Target, large ribosomal subunit protein uL18: MGHVEKVARRHKIKTRSKARGQGTVEKPRLCVFRSLSQIYVQLVDDVNGAILLSVSSMSKENKGLKGTKCDISRTIGKQIGEKAVQKGITKVVFDRNGFRYHGRVQALADGAREAGLVF

Starting minibinder: SEEEEELIEIIIQLIELLEEMQENGGDEKLDEKFDKLMQKFEDKAEENGDYELDYFFWRYMAELSN

Predicted complex (target, then binder):
Amino acid sequence: MGHVEKVARRHKIKTRSKARGQGTVEKPRLCVFRSLSQIYVQLVDDVNGAILLSVSSMSKENKGLKGTKCDISRTIGKQIGEKAVQKGITKVVFDRNGFRYHGRVQALADGAREAGLVF
Amino acid sequence: SEEEEELIEIIIQLIELLEEMQENGGDEKLDEKFDKLMQKFEDKAEENGDYELDYFFWRYMAELSN
């Protein structure tokens, strides 16, 4: 029994696949999540079910970031963009994960584009 | 196995927090609790190489947000 199945059994949640995201190794999905205080972003390969890169405002490297939540979100977007470009990834599929495309989510996208990501 | 069980315990707590935040619209205490546990989960998943569980959790977050 895999780890996902153990989690699903204990919490009684669906393990059945839903409609998959559109990310690939060549054009990964830039996926965003935000809480009230923090923002998290990943590059995802949905074909292989793999996380290629991860950045968050909670990581130790970002602990001292200052500014508004939008300022921090822009920085996070720039960071994942720079890391992606260093790995040879420039084209992505932006997934706002149900969040509206404004405010912190837009700021993250702006930062990612500043770093060289195309979407 | 002991490390495996710890990671499973963490993700279950995260899922419960995420569901609670969804119901209540979030508050400062829930948000702080989620953010600390989220970073712990990401660090542990990477350390253990449990990419399947990491991917599953992110898919679950996406499902709840939509």

Every structure and binding outcome described here is a computational prediction, not a measurement.

## Step 1

The starting binder, our first incumbent, has no reliably predicted position on the target, so its contacts are unknown. What follows from D31W in its second helix and M61H in its third?

The variant is a poorer predicted binder. It too lacks a dependable pose, so contacts cannot explain the decline.

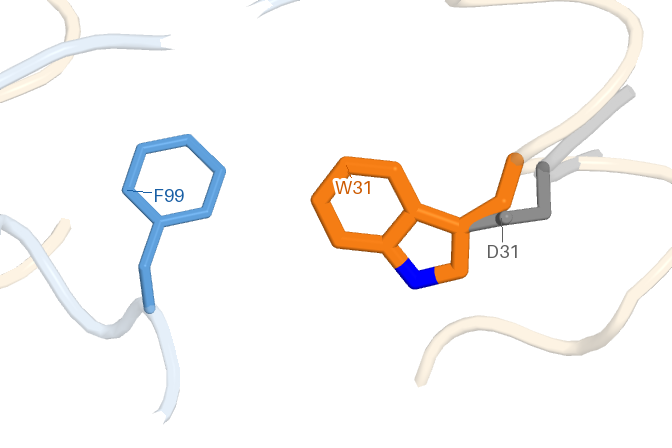
D31W near target Phe99, with the old binder laid onto the new pose, the old side chain gray, the new orange and the target's blue. These views use one predicted model apiece and draw its polar contacts as dashes; the text goes by what most predictions agree on, which may be fewer bonds.

## Step 2

What happens with E5Q in binder helix 1, plus G26W and D27M in the following loop?

The variant scores about level with the incumbent. Despite two added hydrophobic side chains, its placement stays uncertain.

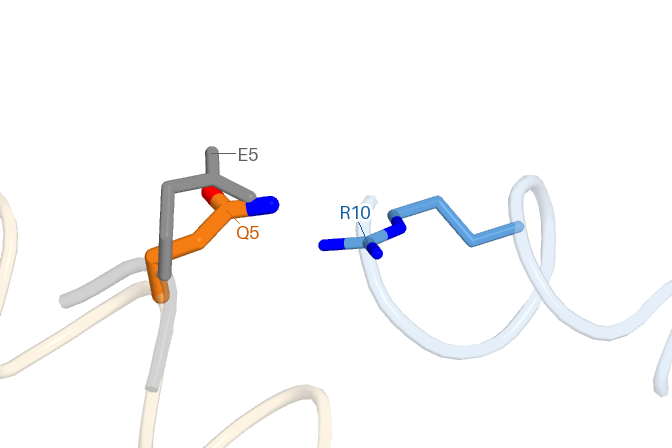
E5Q beside target Arg10.

## Step 3

How does the binder respond when D35H removes a negative charge from helix 2 and A62E adds one to helix 3?

Predicted affinity hardly moves, and no clear binding mode emerges.

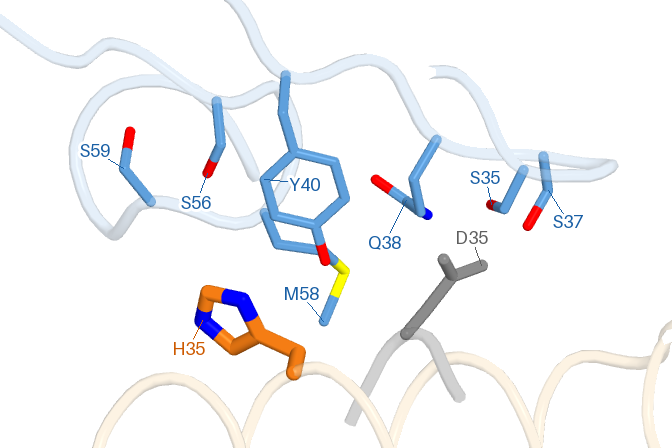
D35H among target residues including Ser35, Ser37, Tyr40 and Met58.

## Step 4

F34W enlarges an aromatic side chain in helix 2, and R59H replaces an arginine in helix 3. Does the pair matter?

It is expected to leave affinity much as it was, with the interface still unresolved.

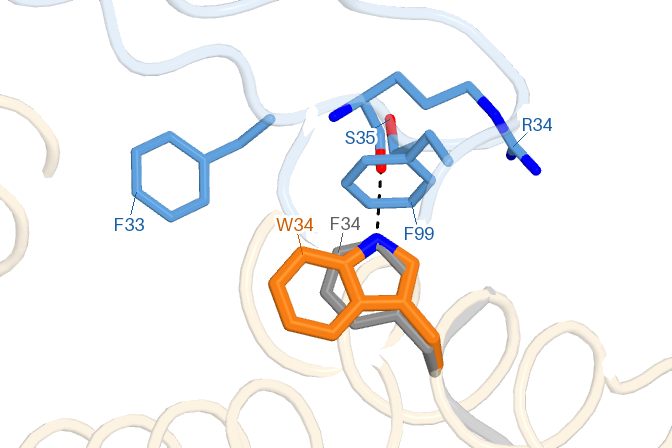
F34W near target Phe33, Arg34, Ser35 and Phe99, with the old binder laid onto the new pose.

## Step 5

What comes of relocating a negative charge within helix 3 through M61D and E63S?

Neither design is clearly the better predicted binder, and neither has trustworthy contacts.

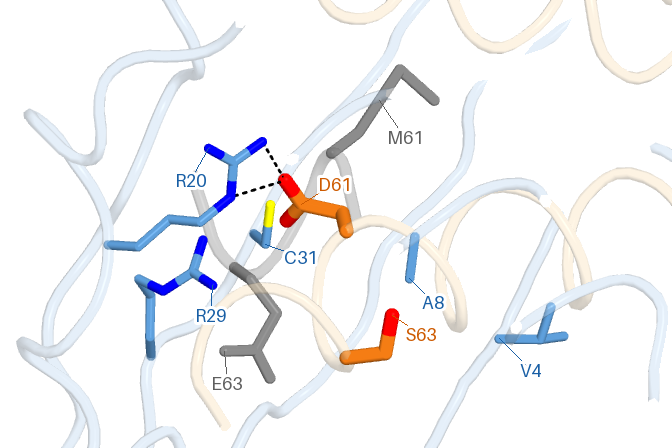
M61D and E63S near target Val4, Arg20, Arg29 and Cys31, with the old binder laid onto the new pose.

## Step 6

E5D and E9F alter two glutamates in helix 1, while Q39N shortens an amide side chain in helix 2. How do they fare?

Together they score roughly as the incumbent does. Where the binder sits remains unclear.

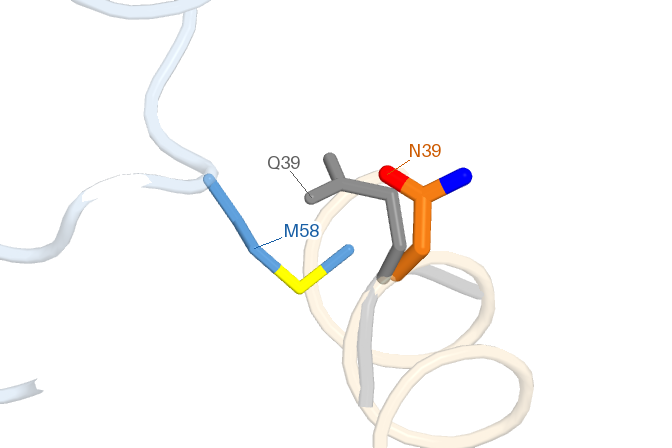
Q39N near target Met58, with the old binder laid onto the new pose.

## Step 7

What if helix 3 gives up one charge of each sign through D54T and R59M?

Expected affinity is essentially unchanged, again without a settled pose. The starting sequence remains the incumbent.

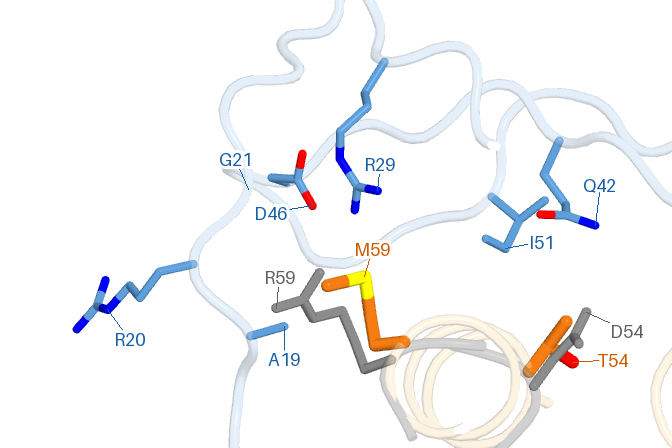
R59M and D54T among target residues including Arg20, Arg29, Gln42 and Ile51.

## Step 8

M38F puts an aromatic ring on helix 2, while Y51G removes one from helix 3 and E63R reverses a charge there. What is their combined effect?

The variant scores far above the start and becomes the incumbent, now with a credible pose. Binder Phe38 rests against target Phe33 and Tyr40, and binder Gly51 grazes target Gly49 and Ile51. Binder Arg63 lies near target Lys12, a potentially repulsive pairing. Aromatic packing may anchor the binder, and losing the tyrosine may relieve crowding, but no single change can be credited.

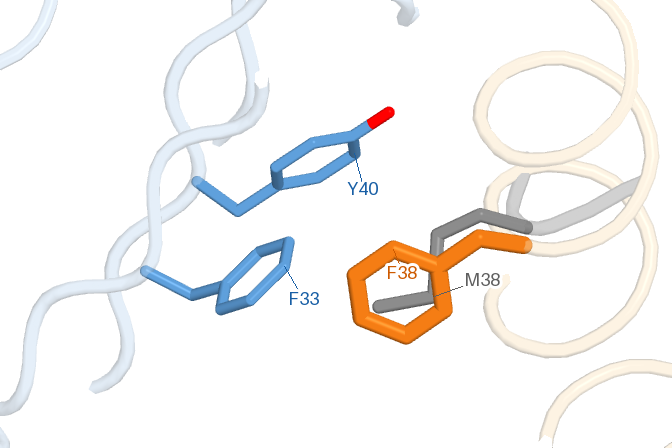
M38F with target Phe33 and Tyr40.

## Step 9

Binder Glu9 lies against target Arg10 and forms a salt bridge with it, while binder Ala62 just reaches target Asn97. What do E9F and A62G do?

They are expected to reduce affinity sharply. The binder can no longer be placed reliably. Phenylalanine cannot keep the salt bridge, and glycine tends to loosen helices, so either could contribute.

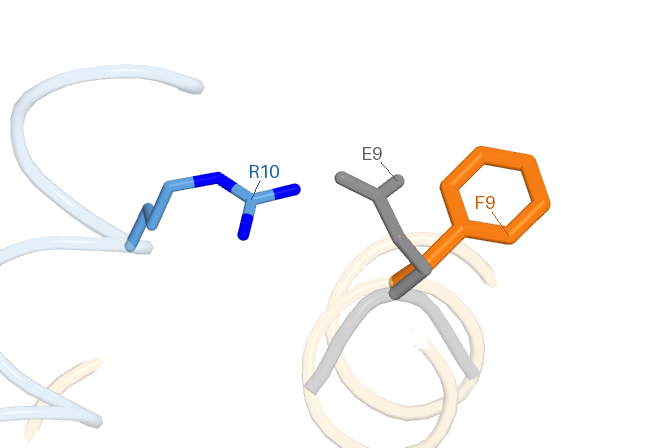
E9F beside target Arg10, with the variant laid onto the earlier pose.

## Step 10

In helix 3, binder Phe56 sits against target Ile13 and Arg16, and binder Tyr60 brushes target Arg9. How do the aromatic exchanges F56W and Y60F turn out?

The result is a far poorer predicted binder, without a well-defined pose. Tryptophan may be too bulky for this site, although losing the tyrosine hydroxyl could also matter.

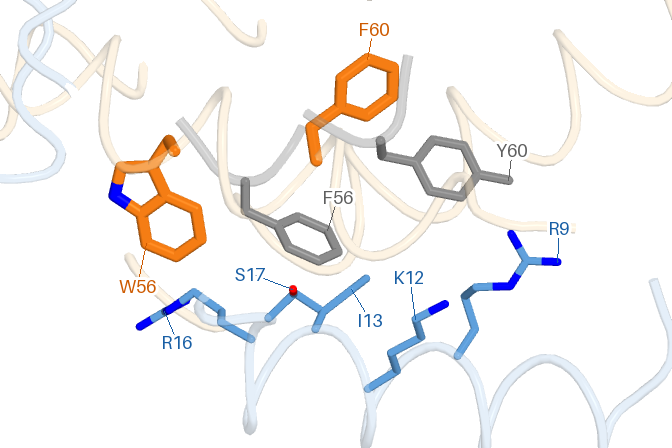
F56W and Y60F near target Arg9, Ile13 and Arg16, with the variant laid onto the earlier pose.

## Step 11

Binder Asp31 hydrogen-bonds to the target loop at Leu36 and Ser37. Binder Leu53 leans on target Arg16, and binder Ala62 skims target Asn97. What results from D31I, L53G and A62Q?

The trio is predicted to destabilize the complex greatly. The binder adopts a different pose, with its Ile31 against target Phe99, its Gly51 just reaching target Met58, and its Gln62 lacking a steady partner. Isoleucine's side chain cannot make aspartate's hydrogen bonds, and glycine gives up leucine's packing, so the original pose plausibly loses two supports.

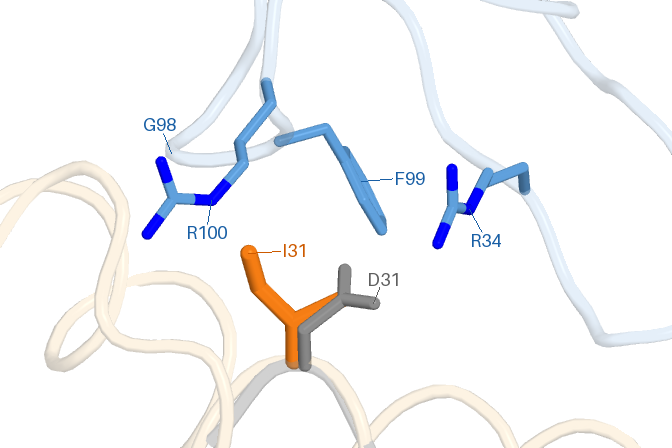
D31I near target Arg34, Gly98, Phe99 and Arg100, with the old binder laid onto the new pose.

## Step 12

In helix 3, binder Asp54 hydrogen-bonds to target Gln42 and touches target Ile51, while binder Ala62 has only its glancing contact with target Asn97. Where do D54N and A62E lead?

They are expected to enhance affinity, and both enter the incumbent. Binder Asn54 keeps the aspartate's contacts. Binder Glu62 forms a salt bridge with target Arg29 and lies against target Cys31 and Asn97, though near the target's negative Asp95. The bridge is a plausible source of the gain, but the changes are not separated. Helix 1 also trades partners, losing contacts with target Ile13, Lys14 and Arg16 and gaining His3 and Lys6.

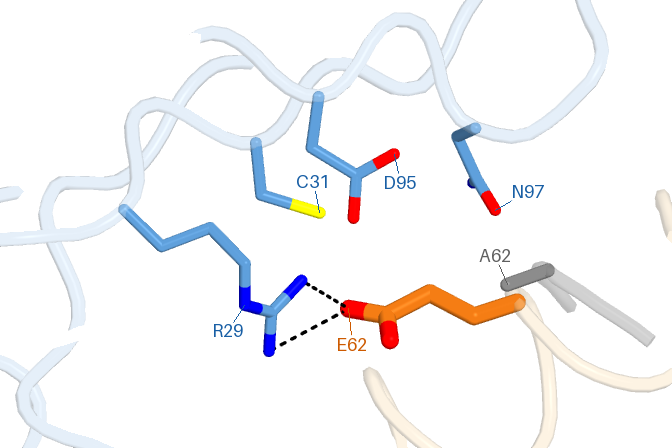
A62E with target Arg29, Cys31, Asp95 and Asn97.

## Step 13

In helix 2, binder Glu28 grazes target Leu36. Binder Asp35 hydrogen-bonds to target Ser35, Ser37 and Tyr40 and touches Gln38 and Met58. What is the effect of E28D with D35H?

The variant scores far below the incumbent. The pose shifts, binder Asp28 has no lasting contact, and binder His35 retains only target Met58. Helix 1 returns to its earlier partners. The target's cluster of hydroxyl groups probably suits a compact carboxylate better than a histidine ring. D35H also appears in step 3, where there is no established interface to lose.

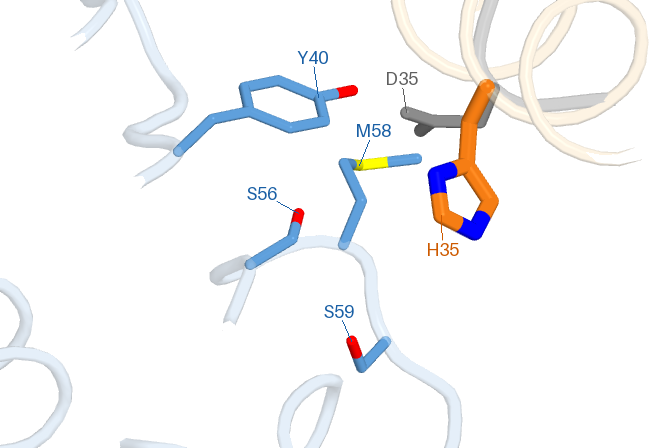
D35H near target Tyr40, Ser56, Met58 and Ser59, with the old binder laid onto the new pose.

## Step 14

In helix 1, binder Glu4 touches and hydrogen-bonds to target His3, and binder Leu18 lightly meets target Phe33. What if E4L and L18E swap these side chains?

A large reduction in affinity is expected. Binder Leu4 rests on target His3, while binder Glu18 finds no steady partner. Helix 2 loses hydrogen bonds to target Ser35 and Ser37, although binder Phe38 and Phe56 gain packing. A charge near the target's Phe33 ring may be costly and may disturb the neighboring polar contacts.

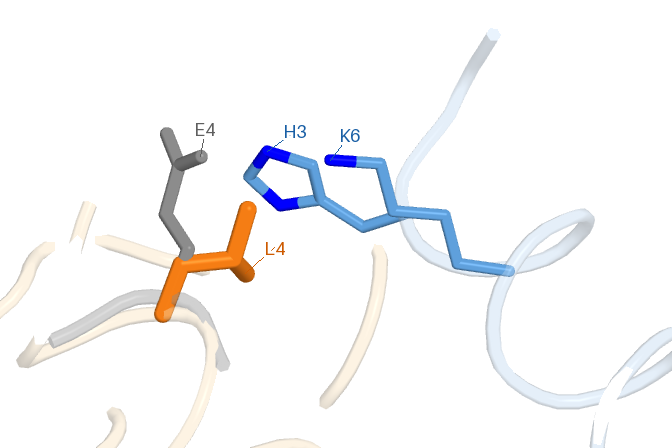
E4L with target His3 and Lys6.

## Step 15

The incumbent's Glu4 still bonds to target His3, and its terminal Asn66 brushes target Asn97 and Gly98. How does E4L fare alongside N66Q?

This pair is predicted to stabilize the complex, and both changes are kept. Binder Leu4 nestles against target His3 and Lys6, while binder Gln66 makes no persistent contact. Elsewhere, binder Glu52 gains packing with target His3, and binder Tyr55 loses it with target Val44. Leucine may suit the histidine ring and lysine's hydrocarbon stem. The result points to L18E as the likelier liability in step 14, though E4L is never tested alone.

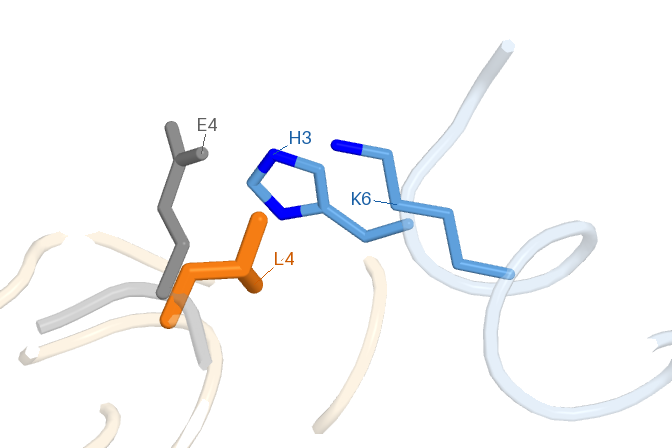
E4L beside target His3 and Lys6.

## Step 16

Binder Asp31 hydrogen-bonds to target Ser35 and the backbone of target Leu36, while binder Leu53 lies against target His3 and Val4. What do D31L and L53I bring?

They yield a much poorer predicted binder, so the incumbent stays. Binder Leu31 touches target Leu36 without those hydrogen bonds, and binder Ile53 meets target His3 and Val7. Among other shifts, binder Glu42 loses its bond to target Ser54. As in step 11, the loss of a polar anchor is a likely cause, but both steps also replace binder Leu53.

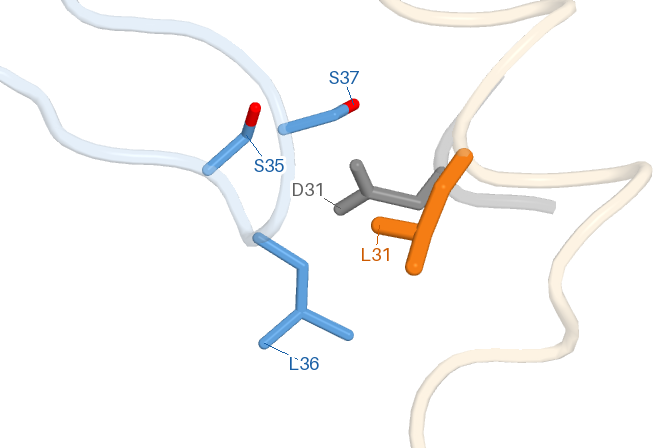
D31L with target Ser35, Leu36 and Ser37.

## The resulting design

The best design overall carries E4L, M38F, Y51G, D54N, A62E, E63R and N66Q, and scores far above the start.

Its sequence: SEELEELIEIIIQLIELLEEMQENGGDEKLDEKFDKLFQKFEDKAEENGDGELNYFFWRYMERLSQ

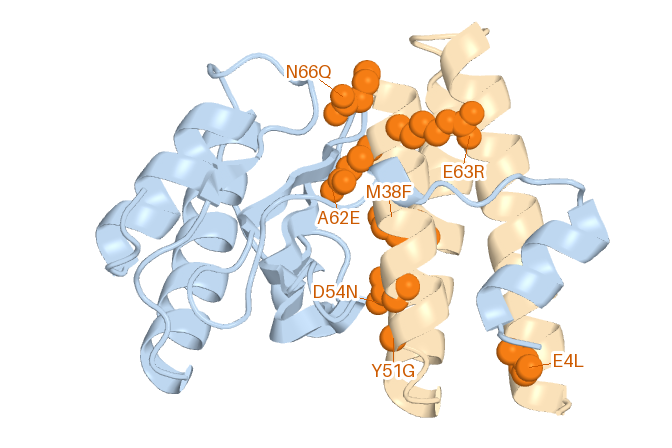
The final complex, with the target pale blue, the binder pale orange and side chains that differ from the start as orange spheres.

## What the target wants

The predictions favor hydrophobic cover over target Phe33 and Tyr40, supplied by binder Leu18, Phe34, Phe38, Trp58 and Met61. Binder Leu4, Ile8, Ile12, Leu53 and Phe56 provide further nonpolar packing along the target's N-terminal stretch. Several of these positions, including Trp58, are never varied, so their roles rest on modelled contacts alone.

Around this packing, the predictions favor well-matched polar groups: aspartates at binder positions 31 and 35 for the target's Ser35 to Ser37 loop, a hydrogen-bonding side chain at 54 for target Gln42, and glutamate at 62 for target Arg29.

Once this interface exists, they disfavor binders with hydrophobic residues at 31, histidine at 35, a negative charge at 18, phenylalanine at 9, tryptophan at 56, or glycine at 53 or 62. Each warning comes from changes made in combination, so each remains an inference.